The target is a type II toxin-antitoxin system RelE/ParE family toxin.

Target sequence: MIVQLSAEAEGDLERIGDYIAKDNPRRALTFVRELREKCMDLALTPEAFPLVSRYERHGIRRCVHGPYLIFYRVAADRVLIVQVLHGAMDYAPLLFA

Starting nanobody sequence: EVQLVESGGGLVQPGGSLRLSCAASGFTFSSTEMSWVRQAPGKGLEWVATISQDGDNTDYVDSVKGRFTISRDNAKKSLYLQMNSLRAEDTAVYYCAAQVPPSPGSYLTEWYRGQGTLVTVSS

Modelled complex:
Amino acid sequence: MIVQLSAEAEGDLERIGDYIAKDNPRRALTFVRELREKCMDLALTPEAFPLVSRYERHGIRRCVHGPYLIFYRVAADRVLIVQVLHGAMDYAPLLFA
Amino acid sequence: EVQLVESGGGLVQPGGSLRLSCAASGFTFSSTEMSWVRQAPGKGLEWVATISQDGDNTDYVDSVKGRFTISRDNAKKSLYLQMNSLRAEDTAVYYCAAQVPPSPGSYLTEWYRGQGTLVTVSS
């Protein structure tokens, strides 16, 4: 099973890295690497994390890493990373609008 | 050190009930969302239920809705799963699980689970 990041998820990682780099450039690099590694690890246990509450029919799951949520979907041959968003955001309109 | 210890599994007949418990230590339990996951023989891990830090919000995989109830007691640092109307397809090793920072102040979170407790539903 492979892990594929969407264009939106790649953009999210870039924005997160840029945000952190304003105060701590070294941490920006390591944190983005950690997020990518967490995304890759989802293929090991793809169904171990919860579906997004009230939107379960969409099949999108959430996995926590620090203050961020990795939103992903399990397809037949891959894990699709949909977005990586801050947990304090109102992310349902972004994911389900 | 994060520790999660499940108990309460056993052999039950279809239609029966079991209550699973999970004793937690090594992290701030009352600040941590908790989940139950299970692994049926020859299958991958499947998320079963999640409960918020204060216990006010719960969610379940569709196959267990109306039959299973997740609960917690923050004073006892304990997580529970009440399983009613058990079916053969509920046979699995059940794990309590959490995503916890490995050290205070860390941006990292790691996923932890216990050793599991076996539930067998058979005639």
């Amino acid at each position: 099973m492979i892990v594929q990041l969407s264009a939106e998820a790649e953009g999210d990682l870039e924005r997160i890295g840029d945000y952190i780099a304003k105060d701590n450039p070294r941490r920006a690099l390591t944190f983005v690497r950690e997020l990518r590694e967490k995304c890759m690890d989802l293929a090991l246990t793809p169904e171990a994390f919860p579906l997004v509450s009230r939107y379960e029919r969409h099949g999108i799951r959430r996995c926590v890493h620090g203050p961020y949520l990795i939103f992903y979907r399990v397809a037949a041959d891959r894990v699709l990373i949909v977005q990586v968003l801050h947990g304090a955001m109102d992310y349902a309109p972004l994911l389900f609008a | 050190e994060v520790q999660l210890v499940e108990s309460g599994g056993g052999l039950v007949q279809p239609g029966g009930s079991l209550r699973l418990s999970c004793a937690a230590s090594g992290f701030t339990f009352s600040s941590t969302e908790m989940s139950w996951v299970r692994q049926a023989p020859g299958k991958g891990l499947e998320w079963v239920a999640t409960i918020s830090q204060d216990g006010d919000n719960t969610d379940y995989v569709d196959s267990v809705k109306g039959r299973f109830t997740i609960s917690r007691d923050n004073a006892k640092k304990s997580l529970y799963l009440q399983m009613n109307s058990l079916r053969a397809e509920d046979t699995a090793v059940y794990y309590c699980a959490a995503q916890v920072p490995p050290s205070p102040g860390s941006y990292l979170t790691e996923w932890y689970r216990g050793q599991g407790t076996l539930v067998t539903v058979s005639s």

All structures and binding effects described here are computed predictions, not measurements.

## Variant 1: W111->P

With W111->P in place, the binder is predicted to bind far worse than the starting design, our first reference. The binder's W111, in CDR3, rests against target A48 and F49, and with proline the model finds no reliable binding mode. Proline removes the large ring and constrains the backbone, and either could be responsible.

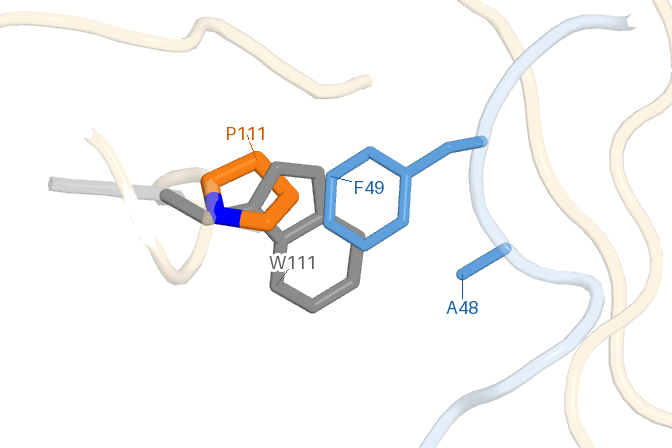
W111->P laid onto the reference pose, with the old side chain gray, the new one orange, and target A48 and F49 blue. Dashes in these pictures mark polar contacts in a single prediction; a bond that most other predictions lack is treated as absent in the text.

## Variant 2: E33->Q + D59->S + W111->M

The variant carrying E33->Q + D59->S + W111->M is predicted to bind far more weakly than the reference. It gives up the salt bridge from CDR1's E33 to target R62, along with the ring against target A48 and F49. Removing CDR2's D59 might ease repulsion from target E56, but the complex cannot be placed with confidence, and the three effects cannot be separated.

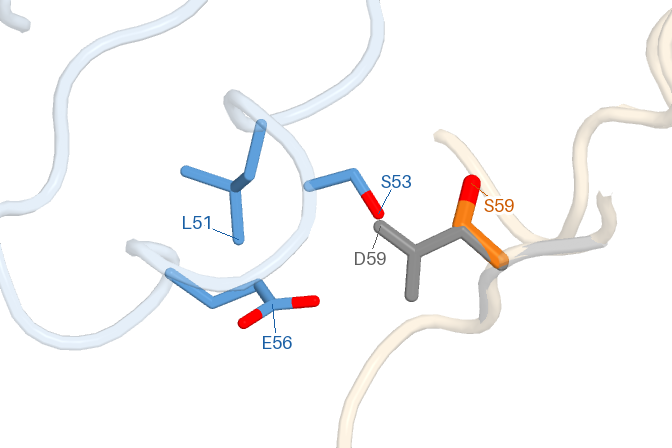
D59->S laid onto the reference pose, beside target L51, S53 and E56.

## Variant 3: Q99->I + Y107->T + T109->I

Q99->I + Y107->T + T109->I makes a much worse binder in the prediction. In the reference, these CDR3 residues hydrogen-bond to the target backbone at V64 and G66, while Y107 also leans on target F31. Isoleucine side chains cannot form hydrogen bonds, which may matter, but no dependable pose emerges to check this against.

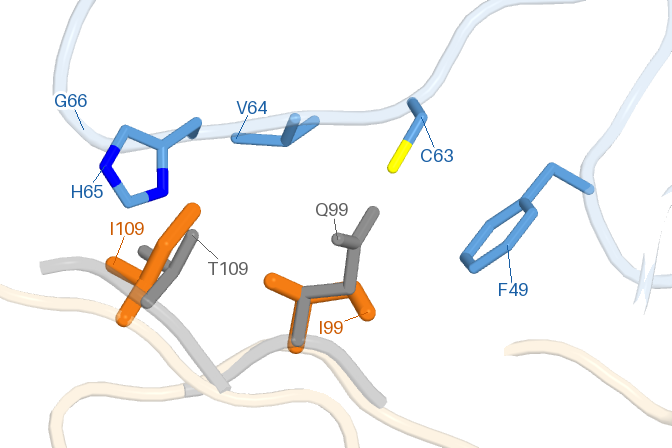
T109->I and Q99->I laid onto the reference pose, near target F49, V64, H65 and G66.

## Variant 4: T50->F

From what the model says, T50->F likely diminishes binding greatly. The binder's T50, in CDR2, only grazes target P50 and R62. The variant has no convincing docked arrangement, perhaps because a phenyl ring needs more room than this spot offers.

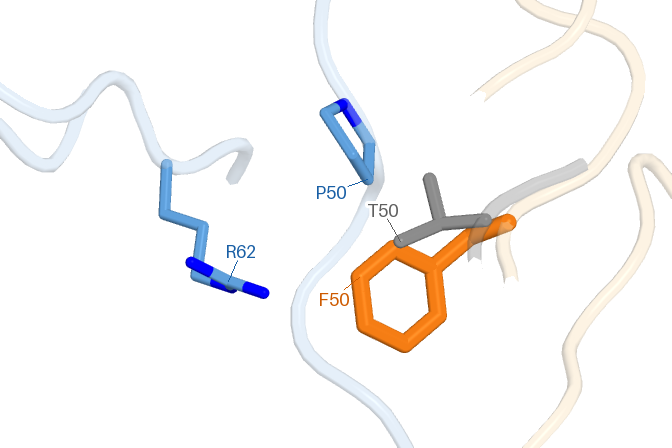
T50->F beside target P50 and R62.

## Variant 5: D56->S

Grafting D56->S onto the reference greatly improves its predicted grip, and this variant becomes the reference. Neither residue at this CDR2 position keeps a steady contact with the target, and binder T109 even loses its hydrogen bond to the backbone of target V64. The contacts do not explain the gain.

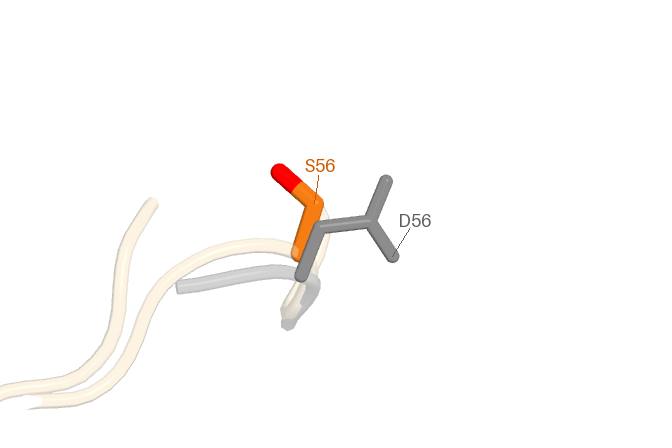
D56->S, with no target residue near enough to draw.

## Variant 6: L108->S

With L108->S in place, the binder is expected to bind far better, and the change is carried forward. The CDR3 leucine lies against E34 on a target helix, whereas serine hydrogen-bonds to it. A small hydroxyl donor plausibly suits that carboxylate better than a hydrocarbon does.

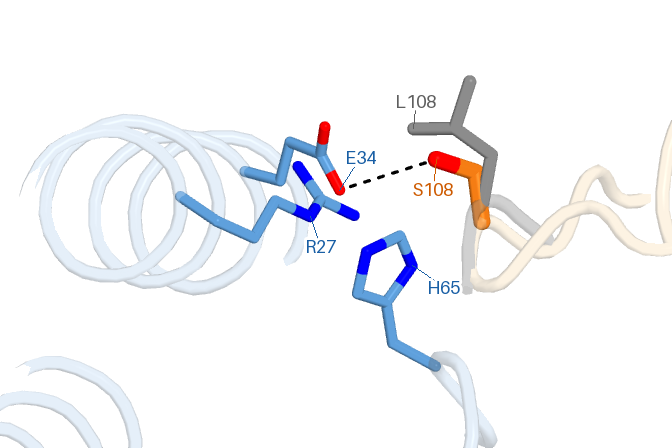
L108->S among target R27, E34 and H65.

## Variant 7: Q53->P

The Q53->P variant is predicted to bind about as strongly as the reference, which stays as it is. This CDR2 position makes no lasting contact with the target as either glutamine or proline, consistent with the indifference.

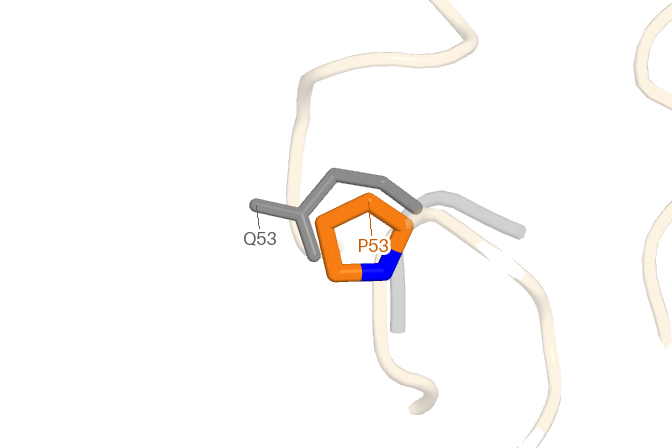
Q53->P, with no target residue within drawing range.

## Variant 8: Q53->P + Q99->D + E110->I

Q53->P + Q99->D + E110->I yields a better binder by the computation, and all three enter the reference. Binder D99 still touches target V64, but loses glutamine's hydrogen bond there and its contact with target F49. In CDR3, I110 gives up a salt bridge to target K38 and finds no steady partner.

The gains appear nearby: binder Y107 now reaches target Y68, and binder S108 adds a hydrogen bond to target R27. CDR3 may be settling differently. Since Q53->P alone is neutral, the other two changes are the likelier cause, though neither is isolated.

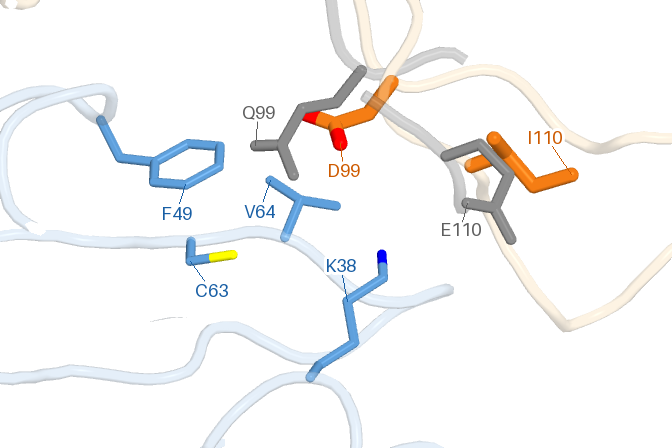
Q99->D and E110->I with target K38, F49, C63 and V64.

## Variant 9: S108->D

According to the model, S108->D likely diminishes binding. The binder's serine hydrogen-bonds to both R27 and E34 of the target. Aspartate loses both bonds and puts a negative charge beside E34, so repulsion is a reasonable explanation. Binder Y107 also slips off target Y68, and the reference keeps serine.

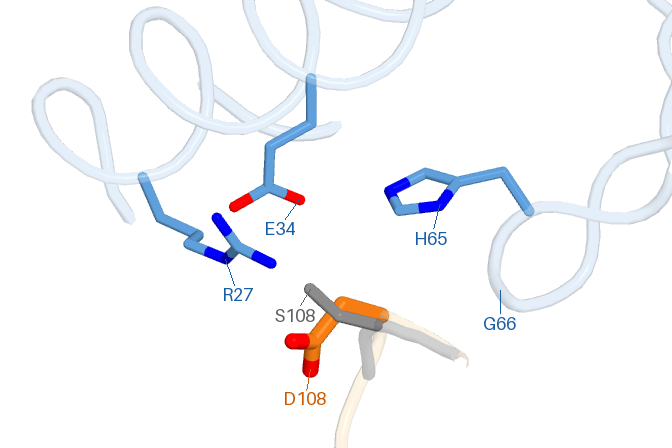
S108->D near target R27, E34, H65 and G66.

## Variant 10: E33->S + D59->Y + S108->H

Adding E33->S + D59->Y + S108->H to the reference sharply loosens its predicted grip. The binder loses the charge that pairs with target R62, gains a bulky ring near target S53 and E56, and replaces the serine linking target R27 and E34. Any of these could hurt, and no trustworthy pose remains to tell them apart.

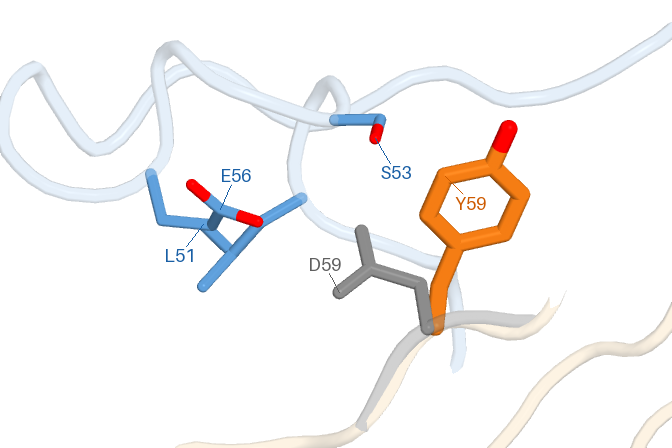
D59->Y laid onto the reference pose, beside target L51, S53 and E56.

## Variant 11: S56->D

S56->D is predicted to be a roughly neutral change, so serine stays. Again, neither residue engages the target steadily. This undoes the change that brought a large gain in variant 5, which suggests that its effect depends on the rest of the binder or that the earlier gain was overestimated.

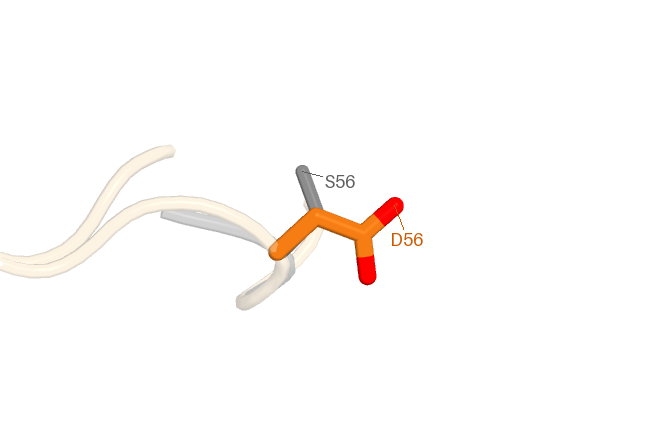
S56->D, with no target residue close enough to show.

## Variant 12: V100->L + Y107->P + W111->F

In the model, V100->L + Y107->P + W111->F weakens binding severely. Binder F111 still covers target A48 and F49, and L100 just brushes target K38, but P107 loses tyrosine's contacts with target F31, P67 and Y68.

The pose shifts, bringing binder I110 against target D41, L42 and F49. Meanwhile binder S108 loses both hydrogen bonds, and T109 loses its backbone bond to target K38. The new packing apparently cannot compensate. Proline may distort the loop, but it is only one of three changes.

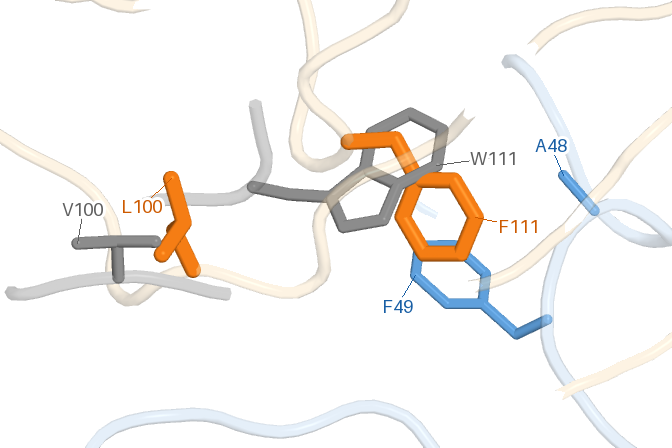
W111->F and V100->L, shown with target A48 and F49.

## Variant 13: D99->R + S108->R + W111->E

Grafting D99->R + S108->R + W111->E onto the reference is predicted to loosen its hold drastically. Long arginines replace short side chains facing target V64, R27 and E34, and a carboxylate replaces the ring on nonpolar target A48 and F49. Crowding and buried charge are both plausible, though the model settles on no clear complex.

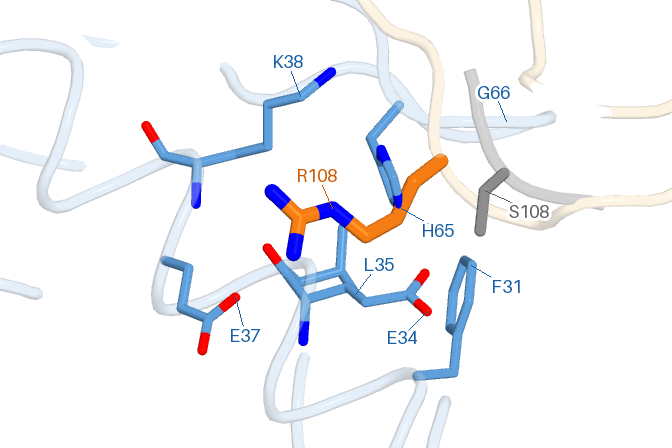
S108->R laid onto the reference pose, near target F31, E34, K38 and H65.

## Variant 14: D99->L

With D99->L in place, the binder is computed to bind far worse. Leucine keeps the contact with target V64 and adds target F49, which looks attractive locally. However, the binder's framework L45 leaves target A48, and its Y107 leaves target F31 and Y68. A branched hydrophobic side chain here seems to disturb how the wider interface sits.

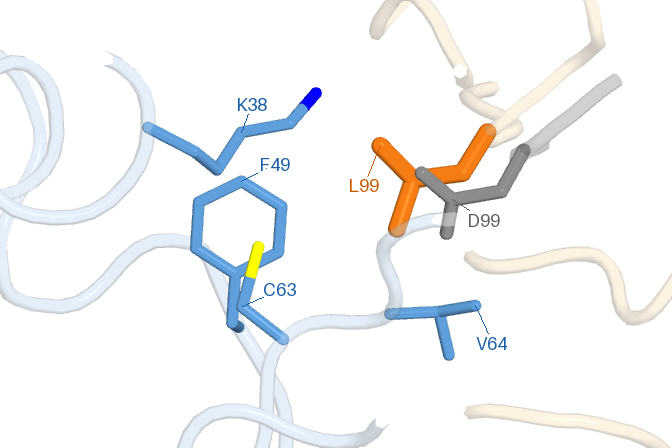
D99->L among target K38, F49, C63 and V64.

## Variant 15: Y107->G

The Y107->G variant is expected to bind about as strongly as the reference, which keeps its tyrosine. That ring lies against target F31, P67 and Y68, while glycine only skims target R27, F31, G66 and P67. The ring's packing evidently contributes little on balance, or glycine's flexibility makes up for its loss.

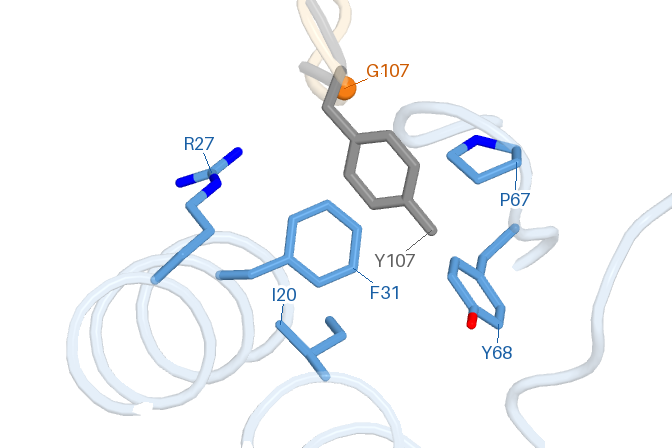
Y107->G beside target I20, R27, F31, P67 and Y68.

## Variant 16: D99->Q + Y107->P + I110->K

D99->Q + Y107->P + I110->K gives a worse binder in the prediction. Binder Q99 recovers its contact with target F49 and its hydrogen bond to the V64 backbone, and binder T109 gains packing against target H65. However, P107 trades tyrosine's partners for target R27, binder S108 loses its bond to that arginine, and K110 brings a like charge to the edge of target K38. As glycine is tolerated at 107, proline's rigidity is a likelier culprit than the missing ring, but the changes are not separated.

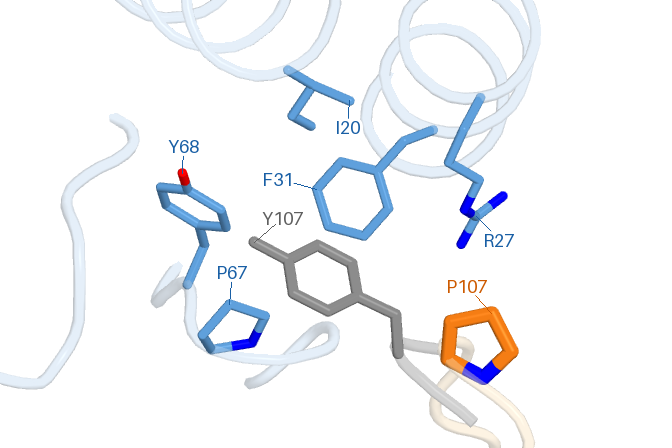
Y107->P beside target I20, R27, F31, P67 and Y68.

## The final design

The best design is variant 8, which carries Q53->P + D56->S + Q99->D + L108->S + E110->I relative to the start. It is predicted to bind far better than the starting nanobody, with a confidently modelled interface.

Final sequence: EVQLVESGGGLVQPGGSLRLSCAASGFTFSSTEMSWVRQAPGKGLEWVATISPDGSNTDYVDSVKGRFTISRDNAKKSLYLQMNSLRAEDTAVYYCAADVPPSPGSYSTIWYRGQGTLVTVSS

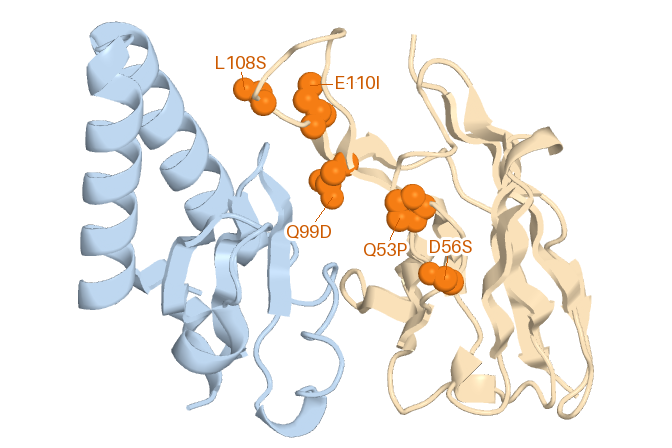
The final complex, with the target pale blue, the binder pale orange, and side chains that differ from the start as orange spheres.

## What this target wants

The predictions favor nonpolar cover for the target loop around A48 and F49, supplied by binder L45, W47 and W111. They also favor keeping binder E33 opposite target R62, and binder T109 hydrogen-bonded to target K38, H65 and G66. Variants altering 33 or 109 fare badly, although always with other changes present.

The clearest preference is for a small, neutral hydrogen-bonding residue at binder 108, where serine serves both R27 and E34 of the target. Binder 99 does well with aspartate or glutamine against target V64. The ring at binder 107 appears dispensable, and the best design manages without a salt bridge from 110.

The predictions argue against leucine or aspartate at binder 108, leucine at 99, phenylalanine at 50 and proline at 111, and less certainly against proline at 107.